# A minibinder along a strand edge of a DUF4432 protein

The surface we are looking at is an exposed β-strand edge, flanked by loops with nonpolar and acidic side chains. It belongs to a DUF4432 family protein from a Chloroflexota bacterium, and an 82-residue minibinder covers it.

Target sequence: MNETETLPDHGEAWRLHWDVVRSGVTRCRGRILPWELERSIDVAEIVRVDYVYRNLGAEPQPAFWCAHPLFRYEAGMEVDLAEGTSTKIFLAKGSTRSKELRWPSGKGIEMRWDPGLTPYVSIWACNGDLGGYRQIAIEPAFGGYEGPGPDTAMLEAGAALEWWLEIRAL

Starting binder: HLTEEEQEEIARDGVLNFFYETPPGRNAKGEPELDIELYRDEKGRHAAIVYLTYIDDDDEERTIKFTVRMDEDGNLKDILSG

Co-folded model of the target and the binder:
Amino acid sequence: MNETETLPDHGEAWRLHWDVVRSGVTRCRGRILPWELERSIDVAEIVRVDYVYRNLGAEPQPAFWCAHPLFRYEAGMEVDLAEGTSTKIFLAKGSTRSKELRWPSGKGIEMRWDPGLTPYVSIWACNGDLGGYRQIAIEPAFGGYEGPGPDTAMLEAGAALEWWLEIRAL
Amino acid sequence: HLTEEEQEEIARDGVLNFFYETPPGRNAKGEPELDIELYRDEKGRHAAIVYLTYIDDDDEERTIKFTVRMDEDGNLKDILSG
């Protein structure tokens, strides 16, 4: 799931236009609900992404967001899948602040987040299933694993949320 | 404490969310049909086998088998396809 999956009427869900605000900073605004999402990417030894979501409307909005950073899946990774299978693993709410991925080559990455900001984390992996894809994702989120629900906090009119993700080579 | 009806709904919703997040699900025609078989695994945990049948974009009928696990409070633990 990505930023567009928070929209209630799914006809616009797949791609939103992102404007370049300045080097390393992009912004996306809702076409149905009045919101704005800005992200700032700093690439050094650590890739740091800082997000700001703003409710630009006059009414409260559900506070939901989920990351979808996709990496190549290879057999032999910790999430070990038979050919032609896929999985989604739901980590206990608030229980993790990082996750490593290691490839059989020995290369790896570590993704980090603040569990106080994005407490819901899923790991999705696919090994030649569902159309032949080979992908793995670490999916930190707030408001729910896959979408808002009855307990999702509301973001008041004019208010903003801020959070971040980090990715580093291991 | 979960009822069987609650377990079925949790499994249905989990599988549908999983399915629609993938290209087969986004390209499927019509709504899929789900056949849900609840059970307790060997360690006493709530589980379900779900057979999802759909019509793909080439008008062929396809079935995917999912295995779902959840805890006693209804929180999903994992979903396996294949």

Every structure and binding outcome here is a computational estimate, and none has been measured.

The binder's fourth strand pairs with the target's edge, with backbone hydrogen bonds from binder K77, I79 and S81 to target F90, K88 and S86, respectively. From the first helix, binder F18 nestles among target S86, T87, K88, W124 and L130, while binder E21 forms a salt bridge with target K88. Each variant makes its replacements in the running best binder, initially this one.

## Y20→M, P23→L and I79→N

Together, Y20→M, P23→L and I79→N bring a large predicted loss. Y20 has no steady partner beforehand, but P23 rests on target Y133 and I79 on target F90. A polar asparagine may suit that aromatic ring poorly, though the variant cannot be placed reliably and the replacements cannot be judged separately.

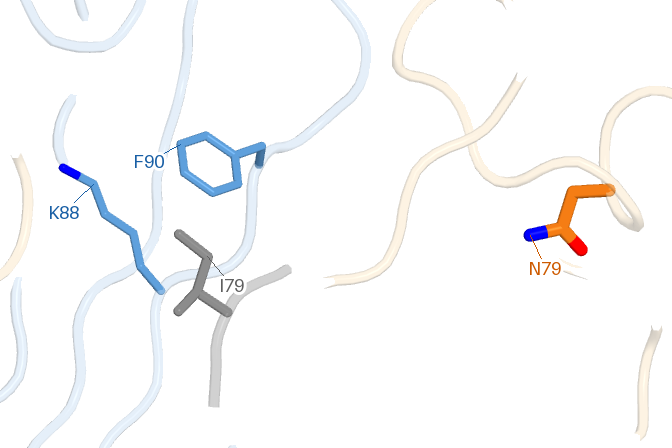
I79→N overlaid on the earlier pose, with the old side chain gray, the new one orange, and target K88 and F90 blue. Here and below, any dashes link polar atoms that lie close in one sampled model; the text goes by what most predictions agree on, which may be fewer bonds.

## K77→F

With K77→F, predicted affinity is about the same. Either residue makes the backbone hydrogen bond to target F90, which suggests that the main chain does the work here. The running best keeps its lysine.

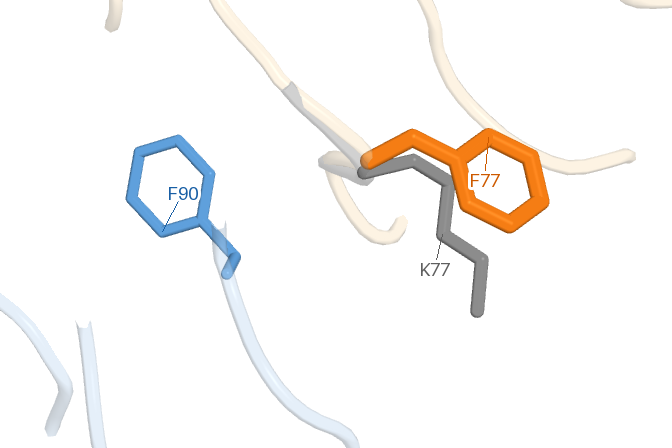
K77→F beside target F90.

## R26→P

The R26→P variant ranks far worse. Arginine in the second helix leans on target W14, whereas proline finds no steady partner. Binder T22 also loses target L130, although binder E21 gains packing against target K88. Proline may distort this stretch of backbone.

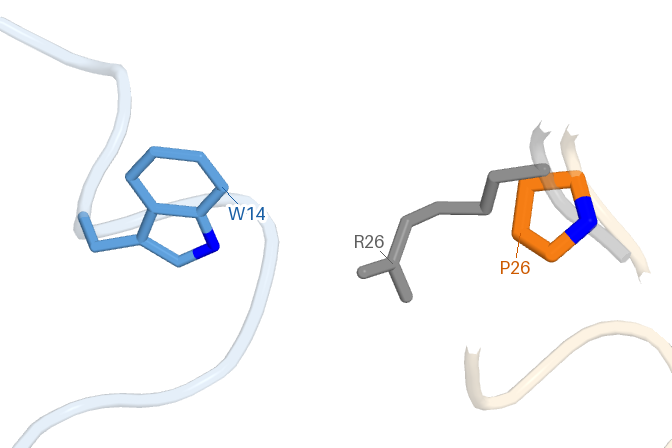
R26→P with target W14.

## E21→D, P23→G and P24→F

Predicted affinity is far lower with E21→D, P23→G and P24→F. The original residues supply the salt bridge to target K88 and packing against target Y133 and L130. A shorter acid might reach less well, and removing both prolines might loosen the backbone, but no dependable pose tells us.

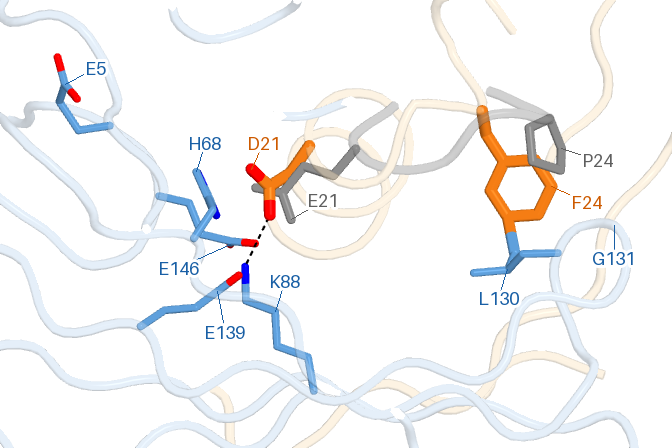
E21→D and P24→F, with target residues including K88, L130 and E146.

## N17→E, T22→S and S81→L

Combining N17→E, T22→S and S81→L gives a large predicted loss and an uncertain pose. In the running best, N17 touches target E146, T22 touches target L130, and S81 hydrogen-bonds to target D129. Charge repulsion, a missing methyl group and a missing hydroxyl are the respective suspects.

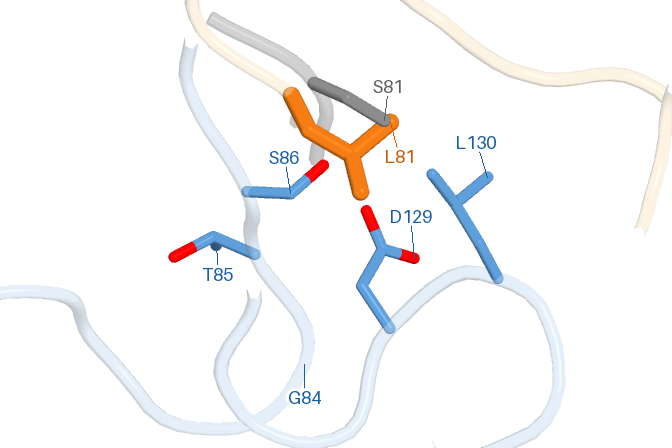
S81→L superimposed on the earlier pose, near target S86, D129 and L130.

## E21→L, R26→E and S81→P

The variant carrying E21→L, R26→E and S81→P ranks far worse. Its placement is unresolved, so we reason from chemistry. Leucine cannot form the salt bridge to target K88, glutamate reverses the charge beside target W14, and proline is a poor fit for strand pairing with target S86.

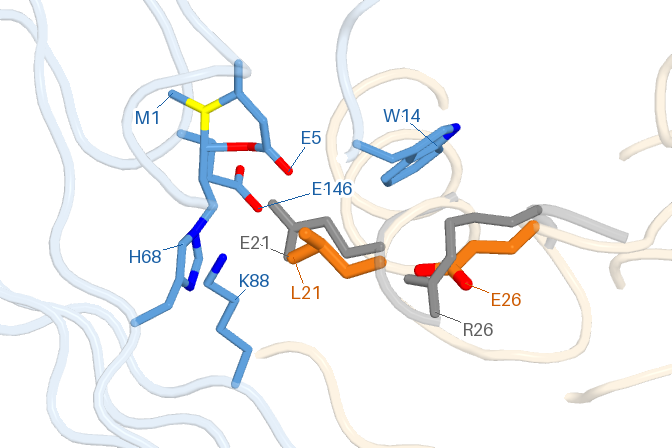
E21→L and R26→E on the earlier pose, with target W14, K88 and E146.

## F18→P, L76→K and L80→M

F18→P, L76→K and L80→M leave predicted affinity far lower, with no trustworthy pose. Proline removes the broadly packed F18 ring and may disrupt the first helix, while lysine puts a charge where L76 meets target F90. L80 only grazes the target to begin with. Any of these could contribute.

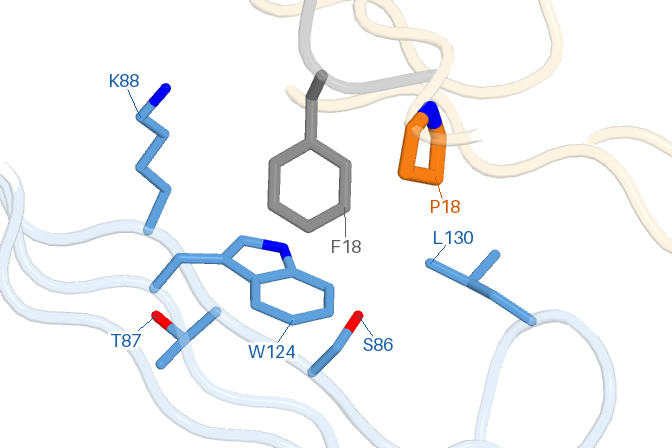
F18→P laid over the earlier pose, among target S86, T87, K88, W124 and L130.

## R26→L

On its own, R26→L produces a large predicted loss. Arginine lies against target W14, and with leucine the binder cannot be positioned with confidence. Leucine can also pack against aromatic rings, so that contact offers no clear explanation.

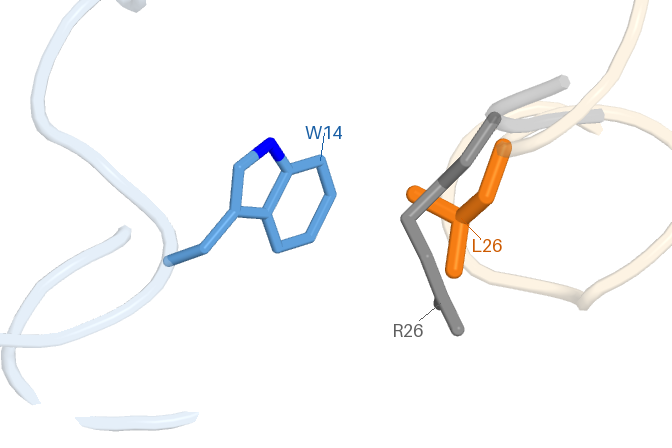
R26→L on the earlier pose, beside target W14.

## L76→F

L76→F ranks far worse. Both side chains reach target F90 from the loop before the fourth strand, so the contacts do not explain the drop. Perhaps the larger, rigid ring fits less comfortably.

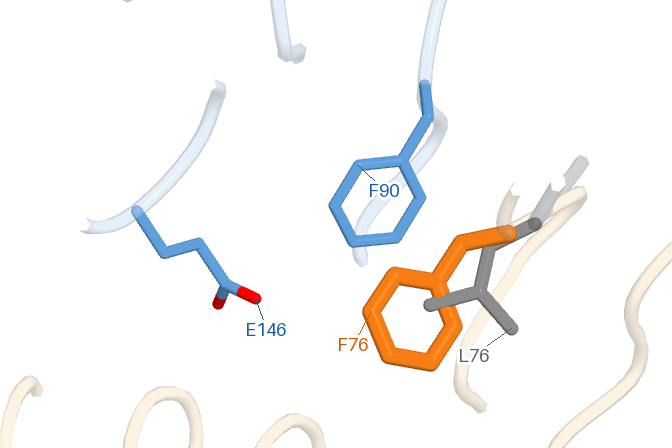
L76→F with target F90 and E146.

## L80→R, S81→E and G82→N

At the binder's tail, L80→R, S81→E and G82→N make predicted affinity much lower. L80 and G82 only skim the target, but S81 hydrogen-bonds to target D129. Glutamate there could set acid against acid, although the new pose is too uncertain to confirm it.

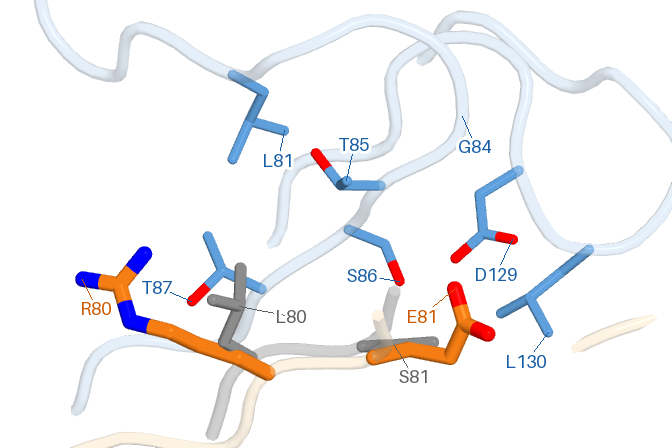
S81→E and L80→R, with target residues including S86, T87 and D129.

## N17→D, K77→H and I79→T

A large predicted loss follows N17→D, K77→H and I79→T, and no reliable pose emerges. Histidine could in principle keep K77's backbone bond. However, aspartate adds negative charge near target E146, and threonine offers target F90 less nonpolar surface than isoleucine does. Either could be costly.

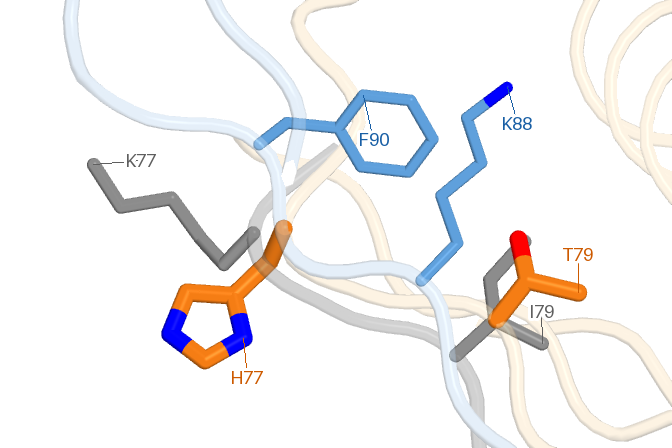
I79→T and K77→H with target K88 and F90.

## L80→K

L80→K gives a predicted gain and becomes the running best. Leucine on the fourth strand brushes target L81, T85, S86 and T87, while lysine brushes only S86 and T87. Elsewhere, binder N17 gains a hydrogen bond to target E146. That bond may help, or lysine may suit a position with so little packing; the local contacts do not settle it.

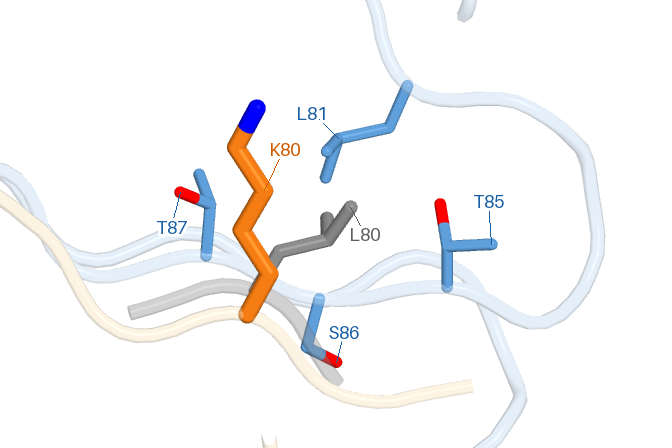
L80→K near target L81, T85, S86 and T87.

## R26→D, K77→L and S81→T

Added to L80→K, the replacements R26→D, K77→L and S81→T yield higher predicted affinity, and all are carried forward. R26 already lacks a steady target contact in the L80→K design, and aspartate makes none either. L77 keeps the backbone bond to target F90.

T81 preserves serine's bonds to target S86 and D129 and adds a hydrogen bond to the S86 backbone. That is a plausible source of the gain, though no variant isolates it. Meanwhile, binder N17 loses its hydrogen bond to target E146, so that bond appears dispensable.

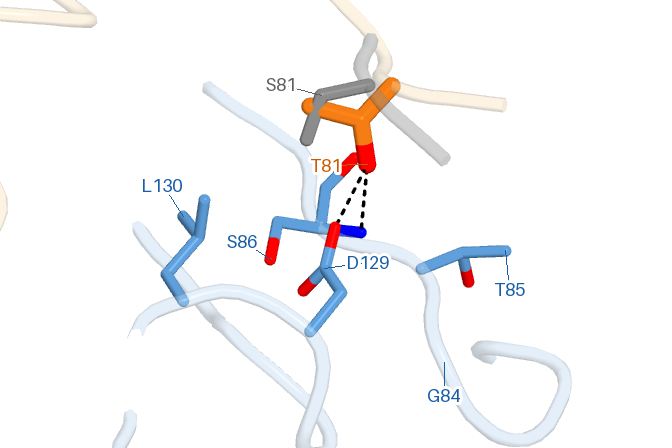
S81→T among target G84, T85, S86, D129 and L130.

## N17→D, F18→Y and T22→F

Against this new running best, N17→D, F18→Y and T22→F rank worse. Y18 hydrogen-bonds to target S86 and W124 but gives up phenylalanine's packing against S86 and T87. F22 reaches target W124 as well as L130, and binder T81 gains another bond to target S86. D17, however, replaces neutral packing with a like charge near target E146. Repulsion or altered packing may outweigh the added contacts.

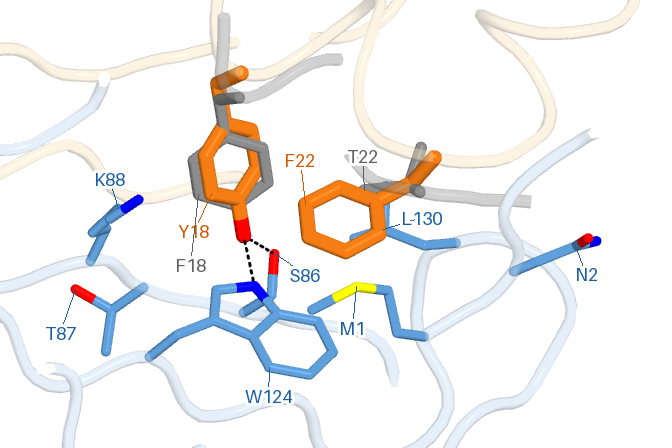
F18→Y and T22→F, with target residues including S86, W124 and L130.

## D78→M

With D78→M, predicted affinity is lower. Aspartate rests against target I89, whereas methionine meets target K88 and F90 and hydrogen-bonds through its backbone to T87 and K88. Those bonds belong to binder I79 in the running best, suggesting that the strand slips by a residue.

In the shifted pose, binder L76 pairs with target F90, and binder N75 reaches target L91 and A92. But binder F18 and P24 lose target L130, and binder P23 loses target Y133, which may account for the loss.

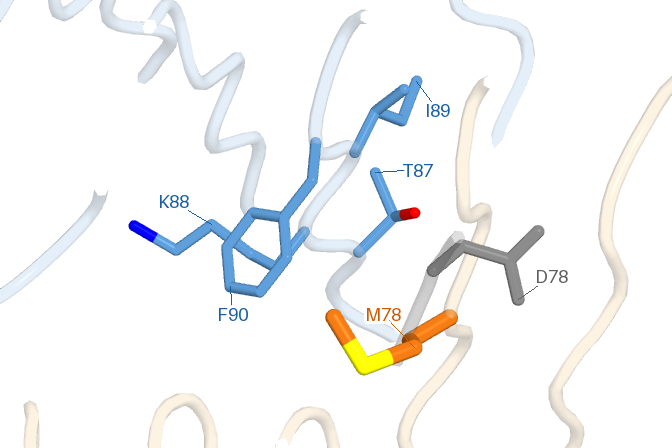
D78→M alongside target T87, K88, I89 and F90.

## What this target wants from a binder

The overall best design carries R26→D, K77→L, L80→K and S81→T. It ranks far better than the start, and its interface is predicted with confidence.

Final binder: HLTEEEQEEIARDGVLNFFYETPPGDNAKGEPELDIELYRDEKGRHAAIVYLTYIDDDDEERTIKFTVRMDEDGNLLDIKTG

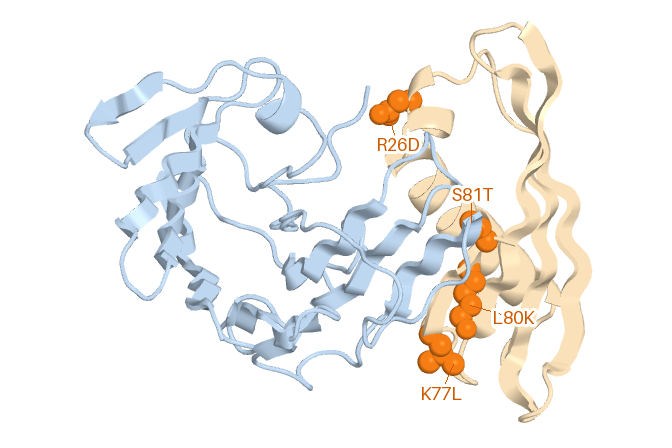
The final complex, with the target pale blue, the binder pale orange, and side chains that differ from the start as orange spheres.

The predictions favor a strand that pairs binder positions 77, 79 and 81 with target F90, K88 and S86. Position 77 tolerates different side chains. Leucine at 76 and isoleucine at 79 cover target F90, aspartate is preferred to methionine at 78, and lysine to leucine at 80. At 81, a small hydroxyl-bearing side chain suits target D129.

Beside the strand, the favored binder keeps neutral N17 near target E146, aromatic F18 against the target's strand and L130, and acidic E21 opposite target K88. Binder T22 and P24 cover target L130, and binder P23 covers target Y133. Many of these preferences rest on grouped replacements and remain tentative.

The predictions argue against new acids facing target E146 or D129, polar residues at 76 or 79, phenylalanine at 76, proline or leucine at 26, and proline in the first helix or the pairing strand. They also disfavor extra strand contacts that come at the expense of the target's loop.